The residue that gives this site its character is an arginine near the start of the target's first helix: a positive charge beside a mostly greasy groove. A binder here has to satisfy that charge and fill the groove as well. The target is the delta subunit of ATP synthase from an Ignavibacteriota bacterium, a protein that helps hold the two halves of the enzyme together. Every structure and every binding effect described below was computed; none was measured.

Target sequence: MANLRIANRYAEALLTAAEELHVLDKVSGDLTVLQRIIRESHEFLLFLKSPVIKKEKKLDVFQATFRSSVQPLTLQFLTLLTEKGREEVLPDVVESFFRLQDELLGIVHVHVKTAAELSQQQAAQIQQRFETYAKKKVRLDQSIDNQLIGGFVARIGDTVFDGSVRQQLELLRKRFTEEAVS

Starting binder sequence: PSPAERAAARRRVLPRVRRVAREGKRAIRRAAKSGKYSDEQLFQMLMAVLPEILEMLIEFLEEME

Predicted starting complex, target first:
Amino acid sequence: MANLRIANRYAEALLTAAEELHVLDKVSGDLTVLQRIIRESHEFLLFLKSPVIKKEKKLDVFQATFRSSVQPLTLQFLTLLTEKGREEVLPDVVESFFRLQDELLGIVHVHVKTAAELSQQQAAQIQQRFETYAKKKVRLDQSIDNQLIGGFVARIGDTVFDGSVRQQLELLRKRFTEEAVS
Amino acid sequence: PSPAERAAARRRVLPRVRRVAREGKRAIRRAAKSGKYSDEQLFQMLMAVLPEILEMLIEFLEEME
């Protein structure tokens, strides 16, 4: 999609600039706040997507809202995005930024499908096992798949781990044994 | 292009980015030491440098696509 490609480009530019200017942690914090506002404020989302609010007005709002609370780089990024008429893709830019930041930090995503929601303890043990396997930090992306009768399927990149019913019982037995000891 | 090719290409633009950042930083420091500029004027000087850096990176990334 053209909007996703544009969002990826702007996110990479921001990440690269933030790295080179040694403000990545602070800019990342700014984008965390923006992500929360985008998710929680329908009014802000409508403002971003409005075709009738003039660019100058959108810029005034960004200055008034964010100048004292975000990094200068973050503020100028919002300004540039708006000047280019791309402010409506800001939600996609924020998501892409965090994805690129995870890649920079070497965080591996493990996509786990289960028949039922994992307990916190089960998720932590699965995460630890995949961190040992990958020799990297892991972020679990969990989803429920109603078509699974039992067990889980996990994917790291191109590698699929089929947690068949037999394998799931083996994993559960190990957890029950470990919980009984602790 | 591959992740390695993009990384190599990005390294080619970084010297210009660093030069602009260094020159802007020095100019702002000289302005601040002079005592002739308000905090608002110094902020506006910073805000003029940052778009140049961002635009260089965005234009470079557009060319790589």

The arginine is target R9. Around it, target Y10, A13, L14, A17 and L21 on the first helix faced P72, L73, Q76, F77 and L80 on a later one, with R67 in a nearby loop. The binder was a 65-residue minibinder. Its second helix supplied most of the contact, with L50, L54, I58 and L61 against the groove and E62 and E65 near R9. Its first helix added R10, L14 and R18 near target E12, T16 and E20.

The first variant carried L57I and F60M, both on binder helix 2. L57 lay against target A13, T16 and A17, while F60 had no steady target contact. I'd call L57I with F60M a predicted winner for binding the target, and by a large margin. It became the incumbent. I57 kept the same three neighbors and M60 still touched nothing steadily, so the contacts don't explain the gain, and the pair can't be split.

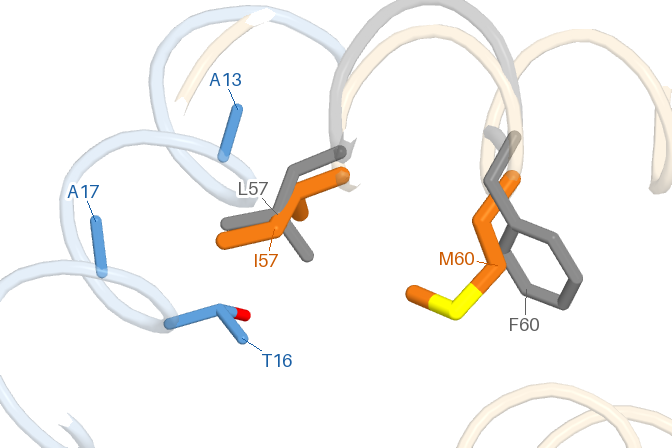
L57I and F60M near target A13, T16 and A17, with the old side chains in gray, the new ones in orange and the target's residues in blue. The close-ups each come from a single predicted structure, whose polar contacts are dashed; the text counts only contacts that most of the models share.

Next came A8P, on binder helix 1. A8 had no steady contact with the target. The modelled interaction between the target and the A8P variant suffered badly, and the substitution was dropped. The model no longer placed this region with confidence. Proline disrupts the middle of helices, so the likely fault was in the binder's own fold rather than in a lost contact.

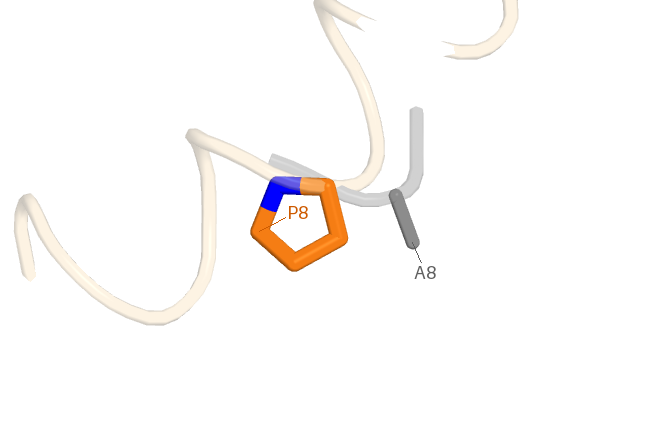
A8P laid onto the earlier design's pose, with no target residue close enough to be drawn.

The third variant paired L50Y and E62Y on helix 2. L50 packed against target P72, L73 and Q76; E62 lay along R9 and formed a salt bridge with it. The way I see it, L50Y with E62Y was a large predicted loss for binding, and the incumbent stayed. Neither tyrosine settled into a reliable position. One substitution added bulk in the groove and the other removed a charge facing R9; either could have done the damage.

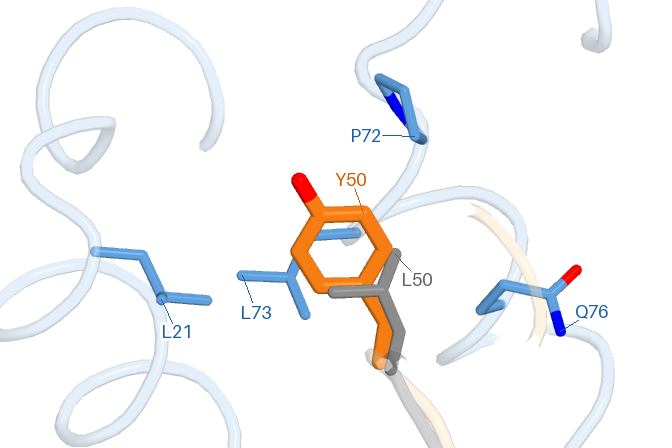
L50Y near target L21, P72, L73 and Q76.

E65W changed the binder's last residue, in the loop after helix 2, where E65 made a salt bridge with target R9. In the modelled complex, the E65W variant bound far less favorably than the incumbent, which was kept. W65 still lay against R9, but without a negative charge to pair with it. Binder R6 also shifted toward target L100 and E103, and L61 lost A13. Losing the charge pair is the simplest explanation.

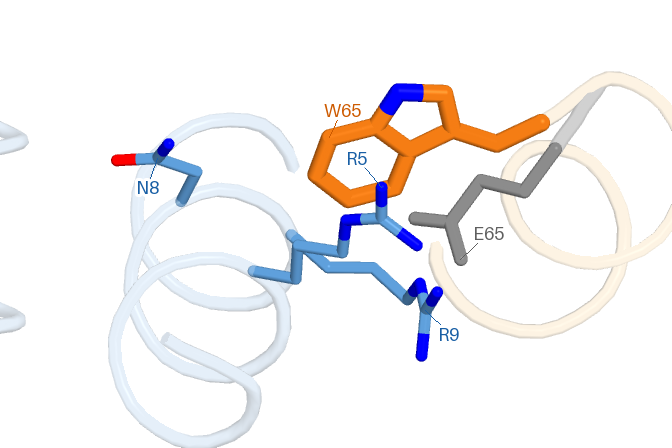
E65W near target R5, N8 and R9.

I58V and E62R came together on helix 2. I58 packed against target Y10 and A13, and E62 held its salt bridge with R9. I'd call I58V with E62R a clear predicted loser for binding the target, far behind the incumbent, which carried on. V58 touched R9 and Y10 but not A13, while R62 set one positive charge against another. That repulsion probably hurt, though the smaller valine may have contributed.

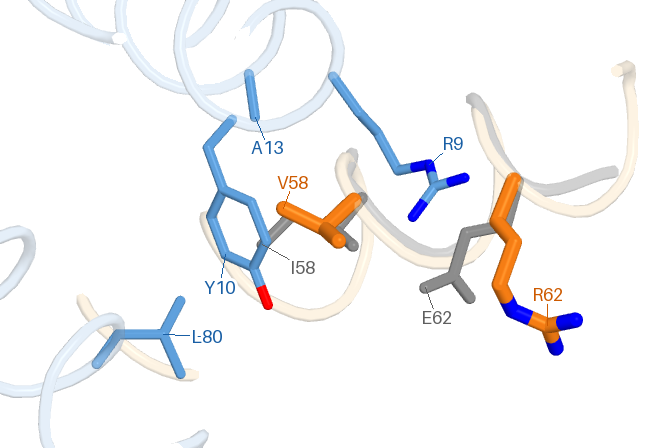
I58V and E62R near target R9, Y10, A13 and L80.

I53V and L54M were neighbors on helix 2. I53 rested on target L21, and L54 filled the space between L73, F77 and L80. The predicted interaction between the target and the I53V, L54M variant suffered heavily, so the incumbent held. The model gave neither new side chain a dependable position. Both replacements were still greasy, so polarity can't be the reason; a poorer fit of shape is a fair guess.

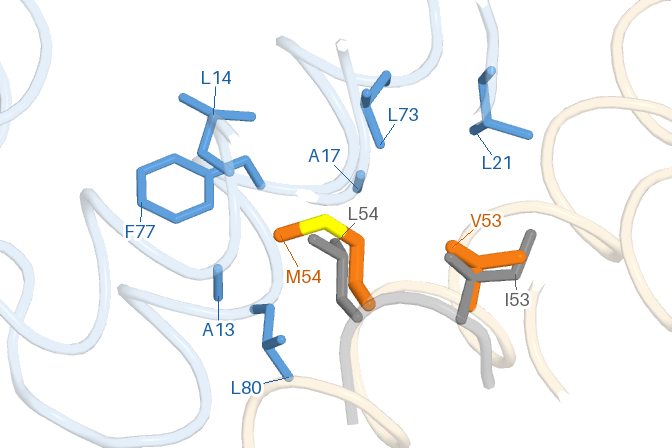
L54M and I53V near target A13, L14, A17, L21, L73, F77 and L80.

F43I and L54T tested L54 again, now with a partner one end of the helix away. F43 lay on target R67 and P72, and L54 touched L73, F77 and L80. The way I see it, F43I with L54T was a large predicted loss for binding, and it was set aside. The modelled placement became unreliable at both positions. Threonine is smaller and more polar than leucine, a poor match for that greasy pocket, but the loss of F43's ring may have mattered too.

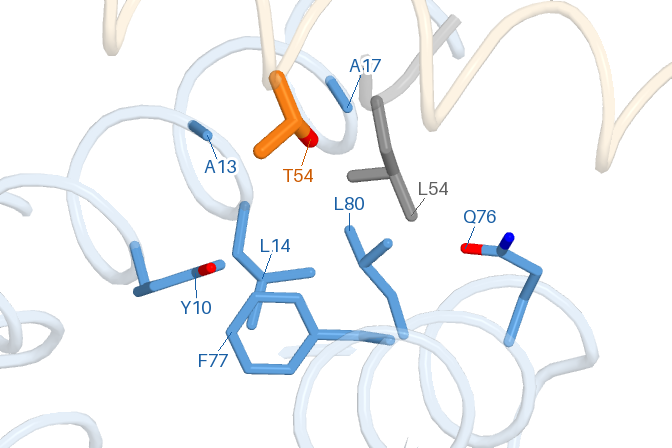
L54T near target Y10, A13, L14, A17, Q76, F77 and L80.

Q41E and L46Q sat toward the start of helix 2. Q41 had no steady target contact, and L46 lay against target P72. In the modelled complex, the Q41E, L46Q variant bound more favorably than the incumbent and replaced it. E41 still touched nothing steadily, Q46 kept P72, and I53 lost its contact with L21. Nothing in those contacts accounts for the gain, and it belongs to the pair.

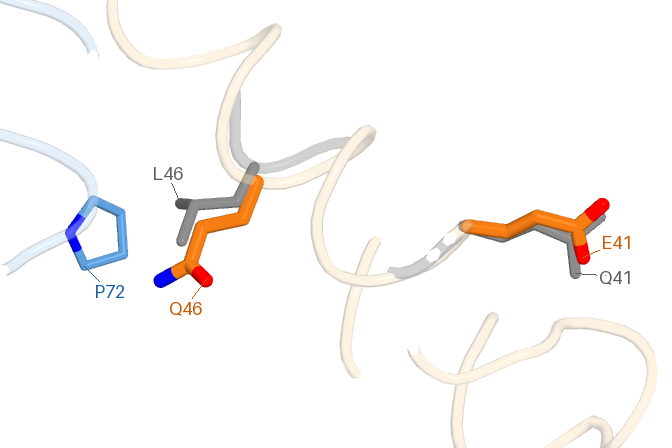
L46Q and Q41E near target P72.

L14Y and F43Y put a tyrosine on each binder helix. L14 touched target T16 and E20; F43 lay on R67. I'd call L14Y with F43Y a predicted loser for binding the target, by a wide margin, and the incumbent stayed. Y14 kept T16 but lost E20, while Y43 still covered R67. Elsewhere, R6 lost its salt bridge with E12 and L54 its contact with Q76. The larger Y14 may have disturbed the first helix, but the pair leaves that open.

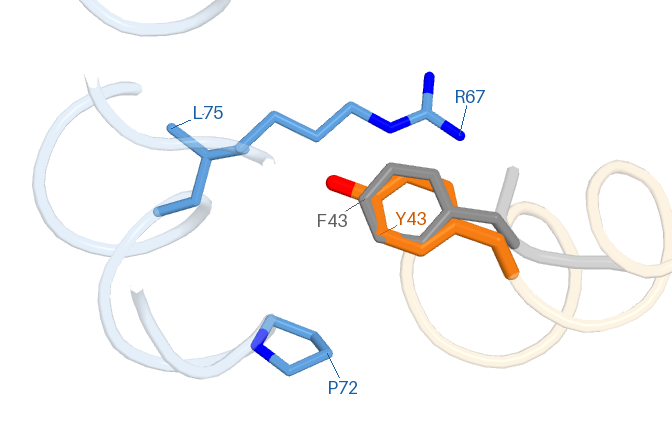
F43Y near target R67, P72 and L75.

L14V and L50G both removed bulk. L14 touched target T16 and E20, and L50 packed against P72, L73 and Q76. The modelled interaction between the target and the L14V, L50G variant suffered greatly, and the incumbent was retained. Neither position was placed with confidence. Glycine has no side chain to fill the groove and also loosens helices, so L50G is the likelier culprit, though not a proven one.

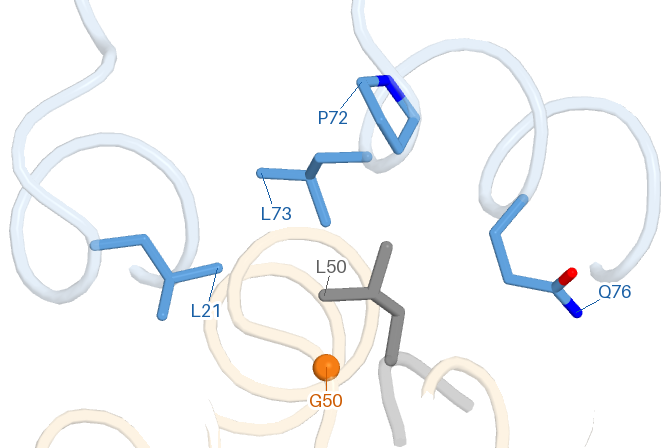
L50G laid onto the earlier design's pose, near target L21, P72, L73 and Q76.

M47K and I58R brought two positive charges to helix 2. M47 packed against target P72, L75 and Q76; I58 lay on Y10 and A13. The way I see it, M47K with I58R was a large predicted loss for binding, and it went no further. Neither long side chain found a trustworthy position. Charge placed against greasy surface usually costs binding, and here both substitutions did that.

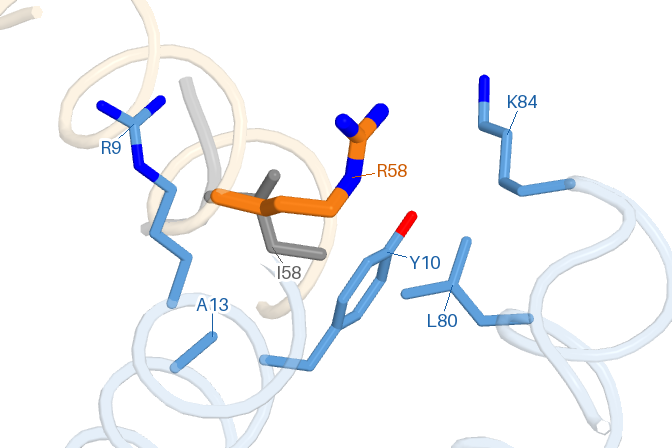
I58R near target R9, Y10, A13, L80 and K84.

M47D and E65Q again changed helix 2 and the final loop. M47 covered target P72, L75 and Q76, and E65 paired with R9. In the modelled complex, the M47D, E65Q variant bound far less favorably than the incumbent, which remained in place. D47 made only weak contact with P72 and Q76, and Q65 only grazed R5. The binder had lost greasy contact at one end and a charge pair at the other; which cost more is unknown.

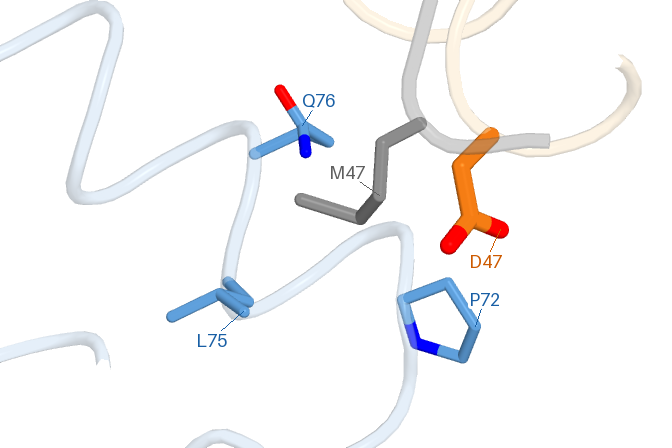
M47D near target P72, L75 and Q76.

L14R and I57E placed a charge on each helix. L14 touched target T16 and E20, and I57 nestled against A13, T16 and A17. I'd call L14R with I57E a strong predicted loser for binding the target, and the incumbent was unchanged. The model was unsure of both new side chains. A charged glutamate suits the small, greasy surface around A13 and A17 poorly, a plausible but unisolated cause.

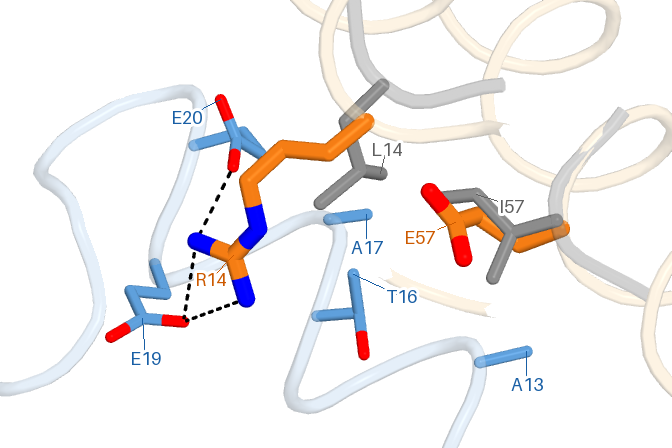
I57E and L14R near target A13, T16, A17, E19 and E20.

P51R was a lone substitution in helix 2, where P51 packed against target Q76. The predicted interaction between the target and the P51R variant benefited, and it became the new incumbent. R51 kept Q76 and added a salt bridge with target E83. The backbone of M47 also gained a hydrogen bond to Q76, and I53 regained L21, while E55 lost its salt bridge with K84. The new charge pair probably helped, as may have swapping a proline for a residue that suits a helix.

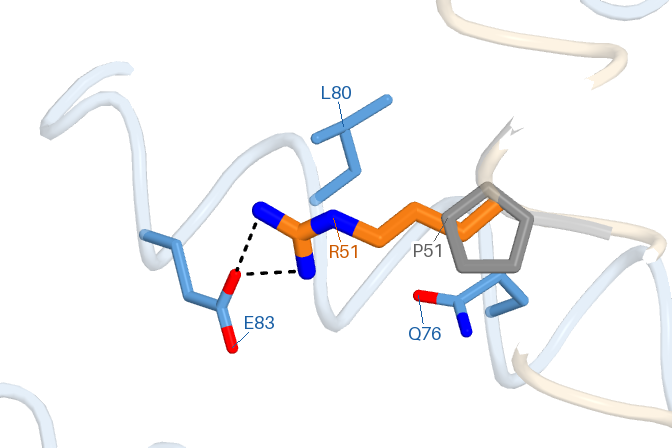
P51R near target Q76, L80 and E83.

L14M, also alone, changed helix 1, where L14 now touched target E20. The way I see it, L14M was a predicted non-event for binding, and the incumbent stayed. M14 touched both T16 and E20. One greasy, flexible side chain had replaced another of similar size, which fits the lack of change.

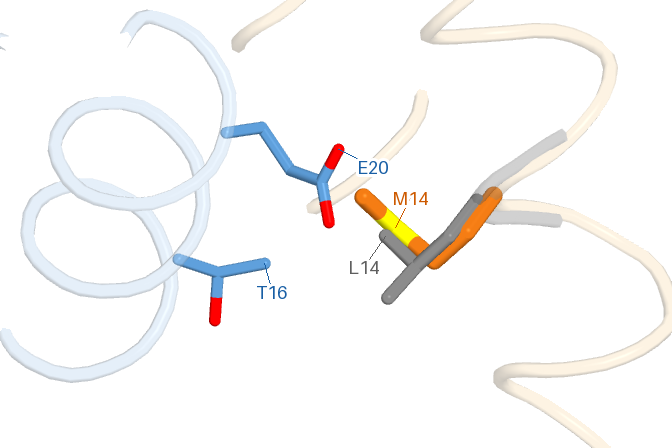
L14M near target T16 and E20.

M47F was tested alone on helix 2. M47 packed against target P72, L75 and Q76, and its backbone held the hydrogen bond to Q76. In the modelled complex, the M47F variant bound about as favorably as the incumbent, which was kept. F47 gave up P72 but held L75, Q76 and the backbone bond, while F43 picked up P72 and dropped L75. Another large greasy residue seems to serve here.

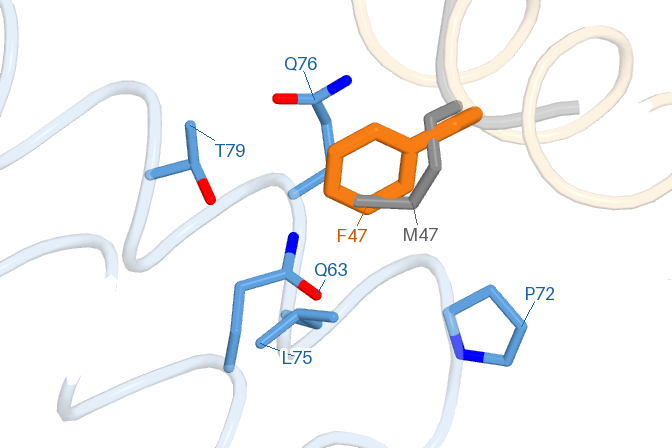
M47F near target Q63, P72, L75, Q76 and T79.

L14Y returned, this time with F43D. L14 touched target E20, and F43 lay on R67 and L75. I'd call L14Y with F43D a predicted loser for binding the target, by a plain margin, so it was not adopted. Y14 moved to T16. D43 formed a salt bridge with R67, but E40 lost its own, and M47's backbone bond to Q76 disappeared. The new charge pair may simply have replaced the old one.

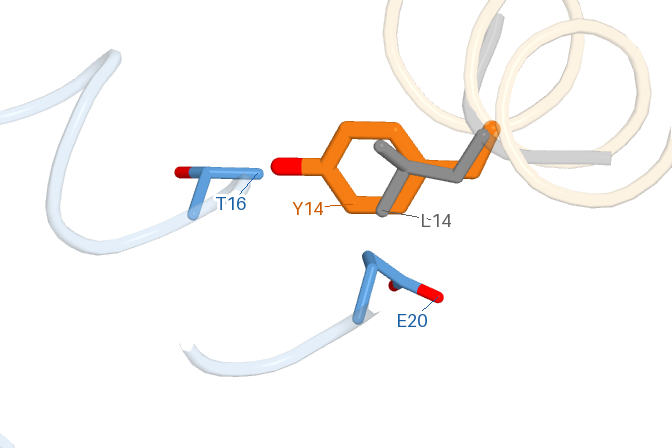
L14Y near target T16 and E20.

R51K and E65D each kept their charge while changing length. R51 packed against target Q76 and paired with E83; E65 paired with R9. The predicted interaction between the target and the R51K, E65D variant was essentially unaffected, and the incumbent stood. K51 kept both contacts and added L80, and D65 still paired with R9. E62's salt bridge and M47's backbone bond were lost, yet retaining the charges at 51 and 65 probably preserved most of the binding.

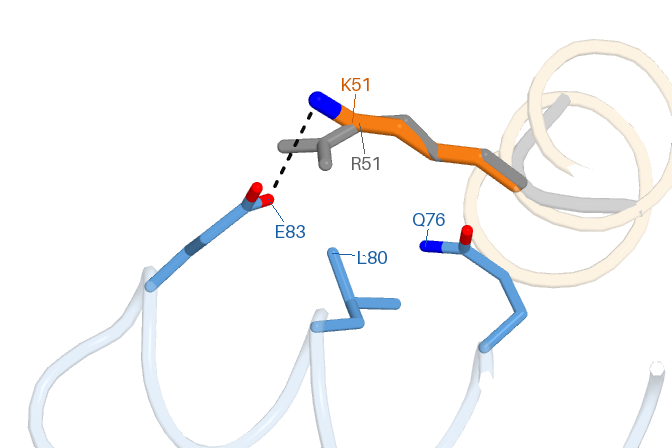
R51K near target Q76, L80 and E83.

The overall best was therefore the P51R variant, which also carried L57I, F60M, Q41E and L46Q. It was predicted to bind far better than the starting design.

Final binder sequence: PSPAERAAARRRVLPRVRRVAREGKRAIRRAAKSGKYSDEELFQMQMAVLREILEMIIEMLEEME

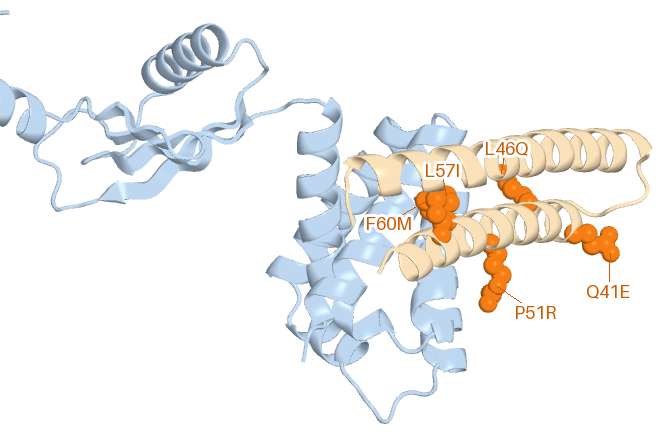
The whole final complex, with the target in pale blue, the binder in pale orange and the side chains that differ from the start as orange spheres.

What does this target want from a binder? The predictions favor a greasy stripe along helix 2. Leucine at 50 and 54 and isoleucine at 53, 57 and 58 fit the groove from target A13 and L21 across to P72, L73 and L80. Position 47 accepted methionine or phenylalanine, and position 14 leucine or methionine. Phenylalanine at 43 is the safer choice over R67, though its replacements were only ever tried in pairs.

Around the groove, the predictions favor matched charges: a negative residue at 65 for R9, glutamate at 62 for the same arginine, and a positive residue at 51 for E83. Tryptophan at 65 was costly on its own, whereas aspartate there was tolerated alongside R51K.

The things to avoid are proline at 8 in the first helix, and, with less certainty because the substitutions came in pairs, charged or shrunken side chains in the greasy stripe and a positive charge facing R9. The gains that came with L57I and F60M, and with Q41E and L46Q, are worth keeping as pairs, since the contacts don't show which member mattered.